Editing a minibinder against a Paenibacillus DUF5680 protein

The starting design is a 64-residue minibinder that lays two helices against its target, a DUF5680 domain-containing protein from Paenibacillus.

Target sequence: MSRLKDLSKDKETIMLRLIGSPDLCKALYYPDSDFLDKPDIEDGSDLFYENIYPTSKVPELSVEAKSYITMAFRGYGPINNRFTKGYIYLYVIIHNSLMRTDYGFLRSDYLLDEINKLMDGQRGIGIGKTNFYKMDEMYVNDSYAGFYTSFKLVE

Starting design: NSFSDDLTVEEKVRIALLFFLENPNISPEVFKEALREIKKRGFKSEEEIVEIFRRVQAEIERRR

Predicted starting complex, target first:
């Protein structure tokens, strides 16, 4: 089985899960601090290559304030003679002006939590469940803040 | 002789996204325009999706 087709299928699974969450789509799409009060996004696929990227970086971060999710597959290696481990990193990249919300949490906290709900302990990638591995901040630039959450898988 | 209407919007999105992810030479511009067209049309096969991508790619190249 082609390694490229496996990665593409897993990326497809992740991207479709993301747009399958109405509240996550609203958190990405609406710059407003009351984004959960806005209408559901009718077609979440409109967020592909606007707010959701299957690569680890956005080629050009928008001058307009936006929120993004990107992804990378990392650290594949054998555990034993039958199993391979790997890690899925989902990156949250948010313009600094969008961080405050009306809900008593930061937009980044909300997005990371929603991603964790969609990924932690869930089947459909590899032979078991993907399990939370770690979460941390990362530098992007002076206008955008970066974060990631990551999940261990076994194949 | 269709058993129902054409593929659902969800099925169209799934097929188009996977094709794009498997074909890294397709630009994001082509993907976004092709996806818009695919969602407008009825079709029953992956081959029809490939043709949409080829048509959109040619159109975008003609604009330049």
């Amino acid at each position: 089985m082609s390694r490229l087709k496996d990665l593409s299928k897993d990326k497809e699974t992740i991207m479709l899960r993301l747009i399958g969450s109405p509240d996550l789509c609203k958190a990405l799409y609406y710059p407003d601090s009351d984004f959960l009060d806005k209408p559901d996004i009718e077609d979440g696929s409109d967020l592909f290559y606007e707010n959701i990227y299957p690569t680890s970086k956005v080629p050009e971060l928008s001058v307009e304030a936006k929120s993004y999710i990107t992804m990378a597959f990392r650290g594949y290696g054998p555990i034993n003679n039958r199993f391979t481990k790997g890690y899925i990193y989902l990156y949250v990249i948010i313009h600094n002006s969008l961080m405050r919300t009306d809900y008593g949490f930061l937009r980044s906290d909300y997005l990371l939590d929603e991603i964790n709900k969609l990924m932690d302990g869930q089947r459909g990638i590899g032979i078991g469940k993907t399990n939370f591995y770690k979460m941390d901040e990362m530098y992007v630039n002076d206008s955008y803040a970066g974060f990631y959450t990551s999940f261990k898988l076994v194949e | 002789n269709s058993f129902s209407d054409d593929l659902t919007v969800e099925e169209k999105v799934r097929i188009a996204l996977l094709f794009f992810l498997e074909n890294p030479n397709i630009s994001p511009e082509v993907f976004k325009e092709a996806l818009r067209e695919i969602k407008k049309r009825g079709f029953k096969s992956e081959e029809e999706i490939v043709e949409i991508f080829r048509r959109v790619q040619a159109e975008i190249e003609r604009r330049r």

On the binder's first helix, Leu17 and Leu21 settle against a patch around the target's Glu12 and Met15, flanked by binder residues Val13, Arg14 and Leu18. The binder's Phe20 joins Pro28, Phe31 and Lys32 of its second helix around the target's Tyr49. Farther along that helix, Lys39 pairs with the target's Asp43 and Asp46.

All structures and outcomes here are computed predictions, and none has been measured in a lab. Each mutant is built on and compared with the working design, meaning the best one so far.

1. What is the expected affinity change for V13I? Result: An increase. On the binder's first helix, valine and isoleucine both rest against the target's Ser45. Isoleucine keeps valine's branch near the backbone and adds a carbon, so it may fill the same space more snugly. V13I joins the working design.

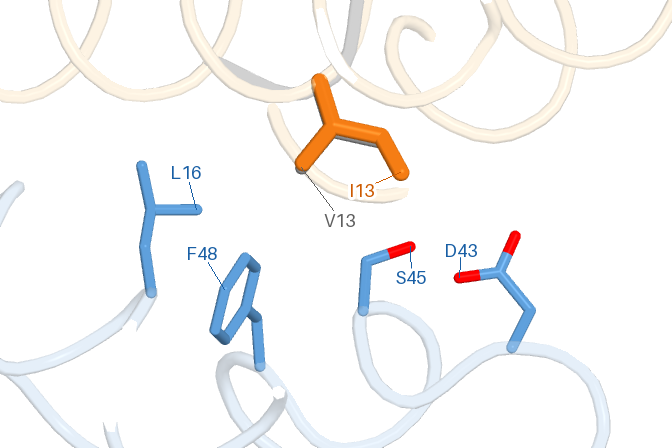
V13I beside target residues Leu16, Asp43, Ser45 and Phe48, with the old side chain in gray, the new one in orange and the target's residues in blue. Here and below, any dashes link polar atoms that lie close in one sampled model; only those that persist from model to model count as bonds in the text.

2. Can R14I and L17I go in together without costing binding? Result: No, predicted binding drops sharply. In the working design, Arg14 leans on the target's Leu16, while Leu17 nestles among its Glu12, Met15, Leu16 and Phe48. The mutant cannot be placed reliably on the target. Moving the branch point of the closely surrounded Leu17 could spoil its fit, but the two edits cannot be judged separately. Neither is kept.

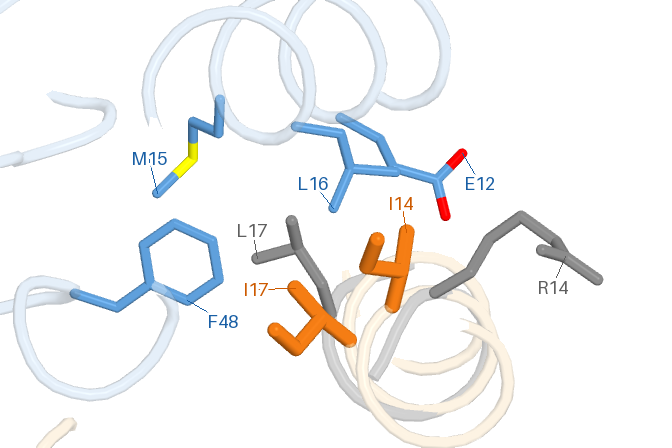
R14I and L17I laid onto the earlier design's pose, with target residues Glu12, Met15, Leu16 and Phe48.

3. What is the predicted effect of K32W on binding? Result: Negative, and strongly so. Lys32, on the binder's second helix, lies against the target's Tyr49 and Glu50 and forms a salt bridge with the latter. With tryptophan, no convincing complex emerges. The charge is gone, and the large, rigid ring may be hard to accommodate here. Lysine stays.

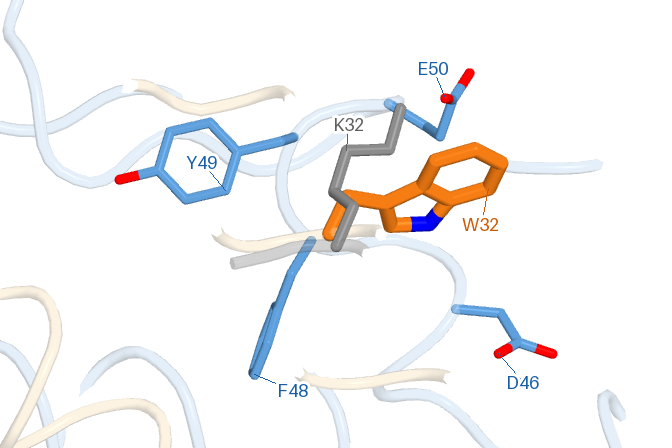
K32W with target residues Asp46, Phe48, Tyr49 and Glu50.

4. What does I13H do to binding? Result: It is predicted to impair binding severely. The binder's Ile13 sits against the target's Ser45, and histidine leaves the whole docking arrangement uncertain. A flat, polar ring probably suits this spot less well than a compact, branched hydrocarbon. Isoleucine remains.

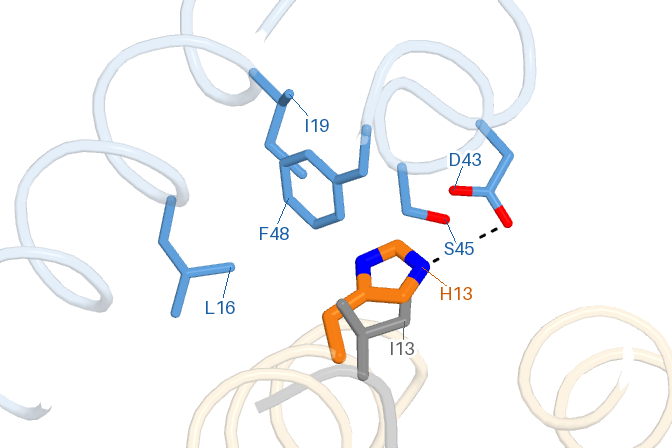
I13H with target residues Leu16, Ile19, Asp43, Ser45 and Phe48.

5. How is affinity expected to change with L18A? Result: Hardly at all. The binder's Leu18 lies across the target's Ser8, Lys9 and Glu12, whereas alanine only grazes Glu12. Elsewhere, the binder's Lys32 gains a hydrogen bond to the backbone of the target's Tyr49. Leucine's packing here seems dispensable, but with no clear gain the edit is left out.

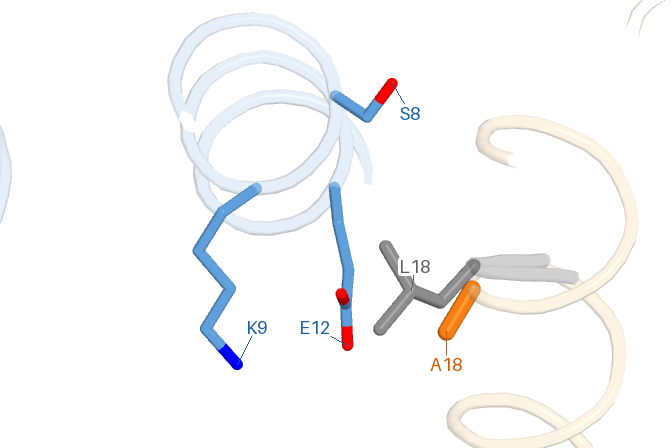
L18A with target residues Ser8, Lys9 and Glu12.

6. Can I order N1M with I13L without worrying about binding? Result: No, binding likely falls a long way. Binder position 1, in a loop, has no lasting target contact in either form. Leu13 still meets the target's Ser45 and also reaches Leu16, but the binder's Phe31 loses its packing against the target's Tyr49. Leucine's shape may shift how the binder sits, though N1M could also contribute. Both are dropped.

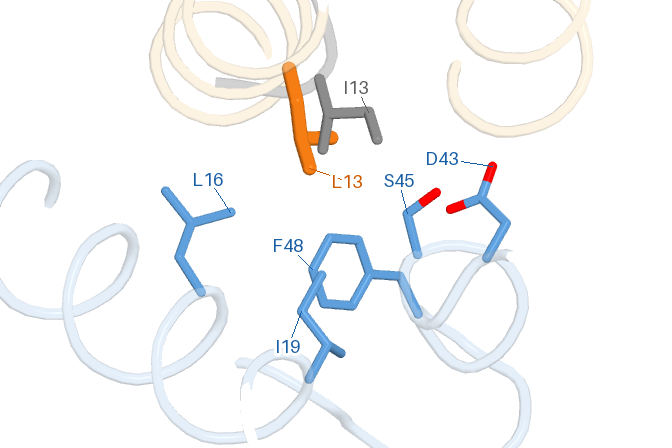
I13L with target residues Leu16, Ile19, Asp43, Ser45 and Phe48.

7. What is the modelled effect of P28S on binding? Result: Negative. On the binder's second helix, proline and serine both touch the target's Tyr49, so the contacts alone do not explain the decline. Proline rings often stack well on aromatic rings, and a small, polar serine may be a poorer partner. Proline is retained.

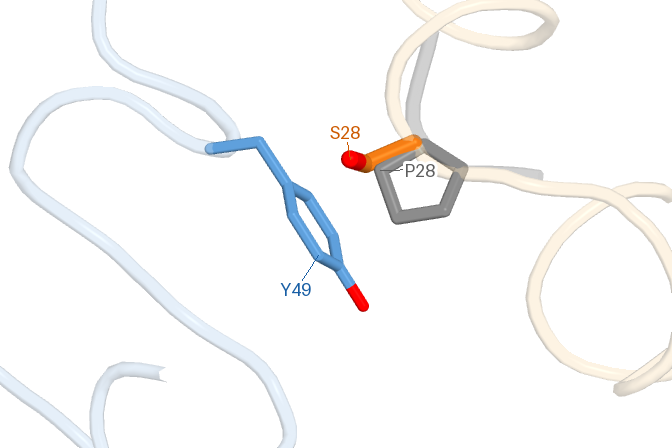
P28S with the target's Tyr49.

8. How does V9H affect binding? Result: It enhances predicted binding. Val9, early in the binder's first helix, has no consistent contact with the target, while histidine reaches the target's Asp43 and forms a hydrogen bond. The binder's Lys32 also gains a hydrogen bond to the target's Tyr49 backbone. That bond appeared with L18A to no clear benefit, so pairing a donor with the Asp43 carboxylate is the likelier explanation. V9H is carried forward alongside V13I.

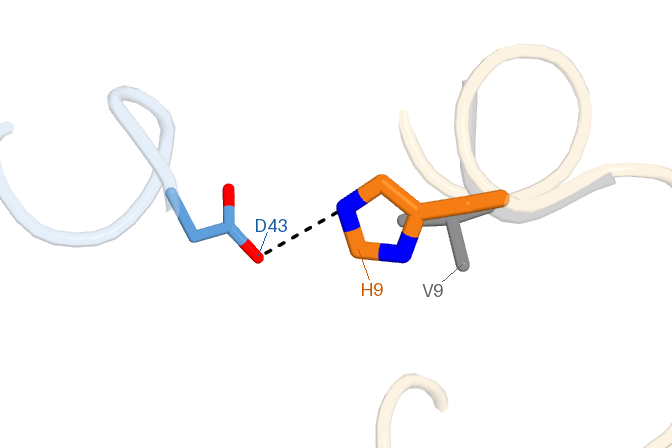
V9H with the target's Asp43.

9. What affinity change should we expect from H9P with E22D? Result: A large decrease. Proline gives up the hydrogen bond to the target's Asp43 and may disturb the first helix. Farther along it, the binder's Glu22 only brushes the target's Lys5 and Ser8, while Asp22 makes a hydrogen bond to Ser8. That new bond does not rescue the pair, and each edit's share of the loss is unknown. Neither goes forward.

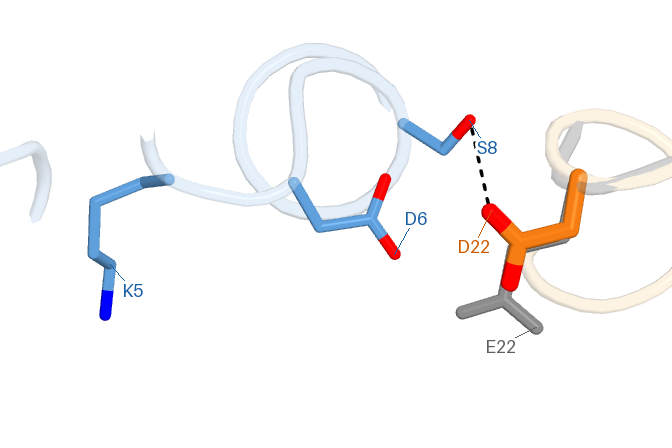
E22D with target residues Lys5, Asp6 and Ser8.

10. Can L21D be made without losing binding? Result: No, a steep drop is predicted. The binder's Leu21 fits against the target's Ser8, Lys11, Glu12, Met15 and Pro54, and its backbone hydrogen-bonds to Ser8. The mutant has no dependable placement. Aspartate removes hydrophobic surface and would put a negative charge near Glu12, both plausible penalties. Leucine stays.

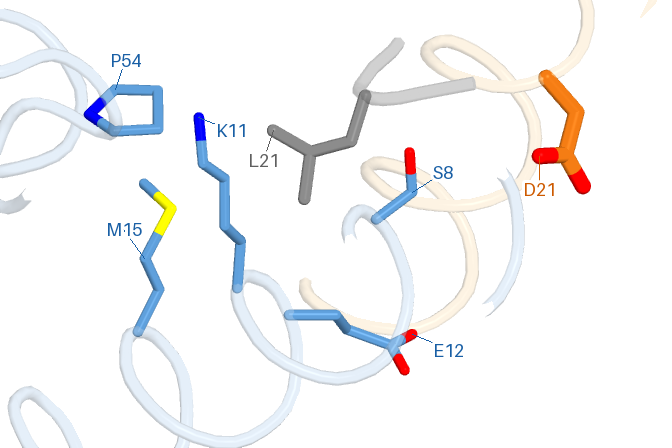
L21D laid onto the earlier design's pose, with target residues Ser8, Lys11, Glu12, Met15 and Pro54.

11. In brief, what is the computed effect of L17M on binding? Result: Strongly negative. The binder's Leu17 occupies the patch formed by the target's Glu12, Met15, Leu16 and Phe48, and with methionine the complex becomes uncertain. Since methionine is also hydrophobic, the site appears to need leucine's branched shape as well as its greasiness. The edit is set aside.

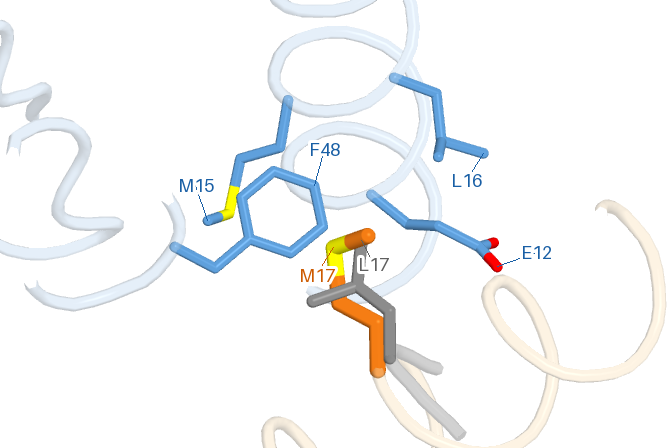
L17M with target residues Glu12, Met15, Leu16 and Phe48.

12. What does H9L do to the binder's hold on the target? Result: It is predicted to weaken it. His9 hydrogen-bonds to the target's Asp43, while leucine, whose side chain has no donor, makes only glancing contact. Together with the earlier valine, this suggests that polar chemistry matters at this position. Histidine is kept.

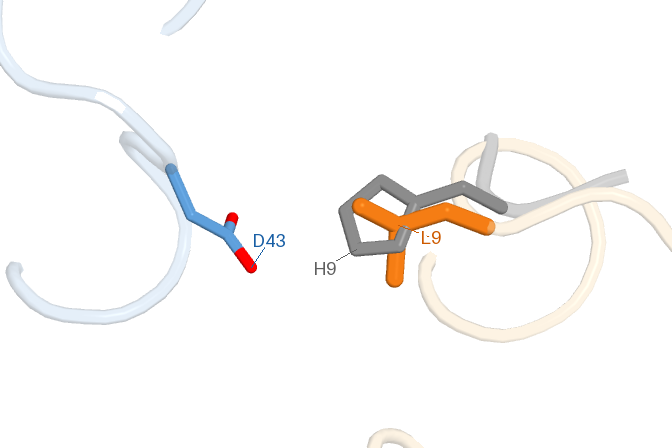
H9L with the target's Asp43.

13. What is the expected affinity change for L35Y plus K39Y? Result: A large decrease. On the binder's second helix, Leu35 lightly touches the target's Ser45 and Phe48, while Lys39 forms salt bridges with its Asp43 and Asp46 and a hydrogen bond to Ser45. The mutant finds no clear seat. Lost charge pairing, crowding by the rings, or both could be responsible. The working design is unchanged.

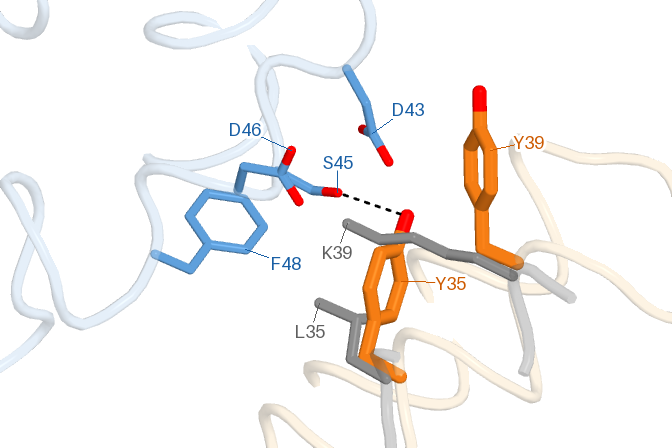
L35Y and K39Y with target residues Asp43, Ser45, Asp46 and Phe48.

14. Can I combine I13L and E22W without giving up binding? Result: No, predicted binding is far weaker. Leu13 again adds the target's Leu16 to its Ser45 contact, and Trp22 merely skims the target's Lys5. The binder's Arg14 gains contact with the target's Glu12, but Leu21 loses its hydrogen bond to target Ser8 and its packing against Lys11. Binder Lys32 also loses its bond to the target's Tyr49 backbone. I13L has now appeared in two poor mutants, which makes it suspect, though neither tests it alone. Both edits are discarded.

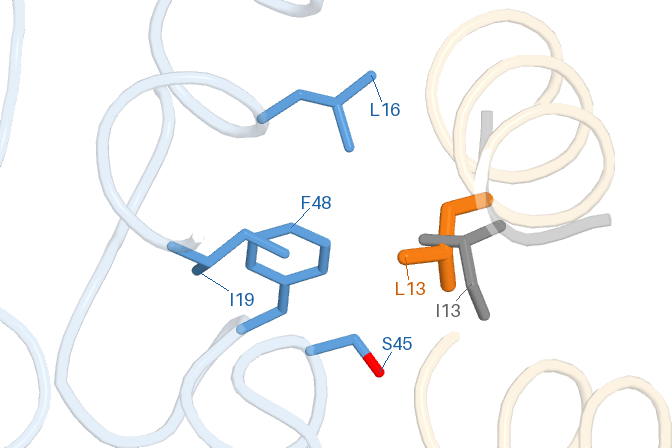
I13L with target residues Leu16, Ile19, Ser45 and Phe48.

15. In short, what is the predicted effect of H9V with L21M on binding? Result: Very negative. The edits remove the histidine that bonds to the target's Asp43 and alter the side chain lying against its Met15 and Pro54, and no trustworthy complex results. An earlier working design docked with Val9 and differs from this mutant only at position 21, which points to methionine fitting poorly there. Neither edit is adopted.

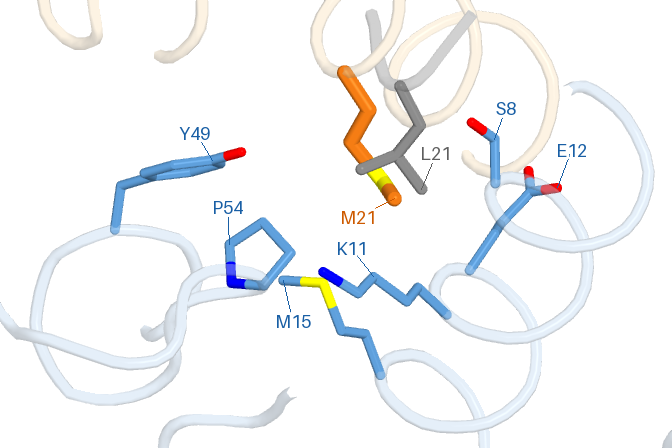
L21M with target residues Ser8, Lys11, Glu12, Met15, Tyr49 and Pro54.

16. What does K39I do to binding? Result: It greatly impairs modelled binding. The binder's Lys39 offers a long, positively charged arm to the target's Asp43, Asp46 and Ser45. Isoleucine can supply neither the salt bridges nor the hydrogen bond, which probably explains why the mutant has no well-defined position on the target. Lysine remains.

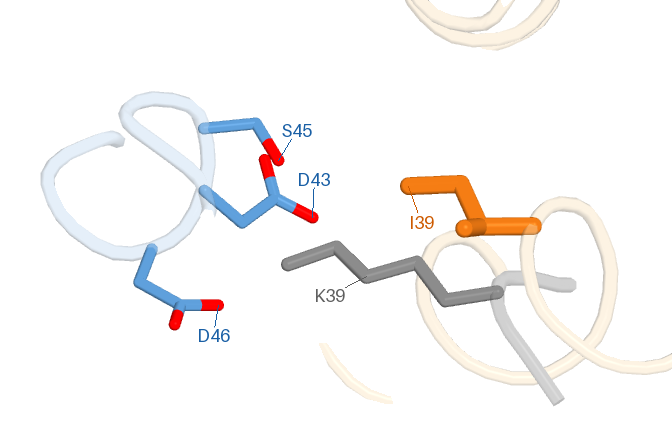
K39I with target residues Asp43, Ser45 and Asp46.

17. How is affinity expected to change with F20H and G42P? Result: It increases. Like phenylalanine, the binder's His20 rests against the target's Tyr49, and it adds a hydrogen bond to that residue. Binder position 42, in a loop, has no stable target contact before or after, though proline might stiffen the loop. The binder's Arg14 also picks up the target's Glu12, while Lys32 loses its bond to the Tyr49 backbone. The histidine's bond is an appealing explanation, but the gain belongs to the pair, and both enter the working design.

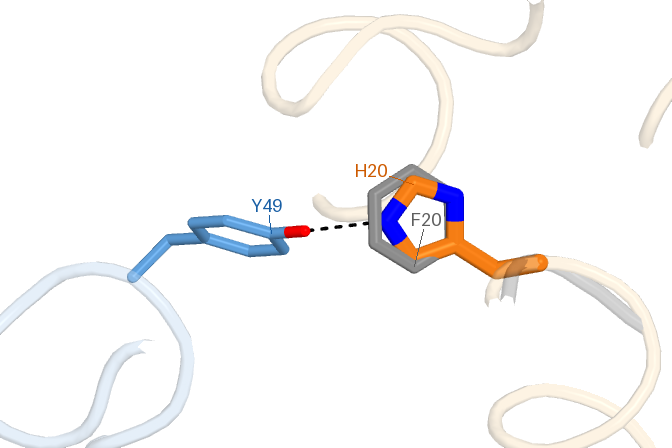
F20H with the target's Tyr49.

18. Can I order K32M without worrying about losing binding? Result: Yes, binding is predicted to hold about steady. Methionine stays against the target's Tyr49 but gives up the packing and salt bridge with Glu50, and the binder's Arg14 slips off the target's Glu12. The salt bridge therefore looks dispensable, and tryptophan's earlier trouble was more likely its bulk or shape. With no clear gain, Lys32 stays.

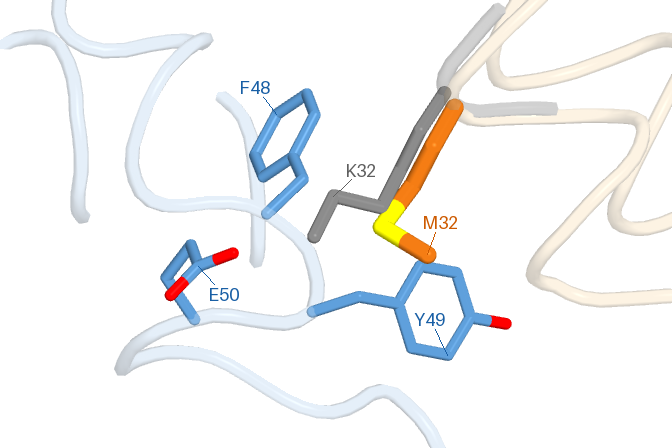
K32M with target residues Phe48, Tyr49 and Glu50.

The best design overall is mutant 17, which carries V9H, V13I, F20H and G42P. Its predicted binding is far better than the starting design's, and its interface is modelled with confidence.

Final design: NSFSDDLTHEEKIRIALLFHLENPNISPEVFKEALREIKKRPFKSEEEIVEIFRRVQAEIERRR

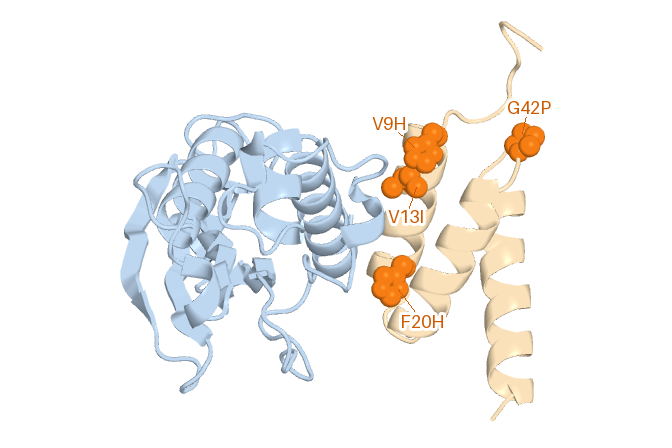
The whole final complex, with the target in pale blue, the binder in pale orange and the side chains changed by V9H, V13I, F20H and G42P as orange spheres.

So what does this target want from a binder? At the center of the interface, the predictions favor precisely shaped hydrophobic side chains: leucines at binder positions 17 and 21 against the target helix bearing Glu12, and isoleucine at 13 against the target's Ser45. Around the target's Tyr49 they favor proline at 28 and a slender, flexible side chain at 32, charged or not. Histidine at 20 does well there in company with proline at 42. The binder's Phe31 also covers this patch but is untested, while its Leu18 can shrink to alanine at little predicted cost.

At the target's acidic Asp43 and Asp46, the predictions favor polar partners: lysine at binder position 39 and a hydrogen-bond donor such as histidine at 9. They argue against hydrocarbon side chains at those two positions, histidine and probably leucine at 13, aspartate at 21, serine at 28 and tryptophan at 32. Even the seemingly mild swap of leucine for methionine is disfavored at 17 and 21.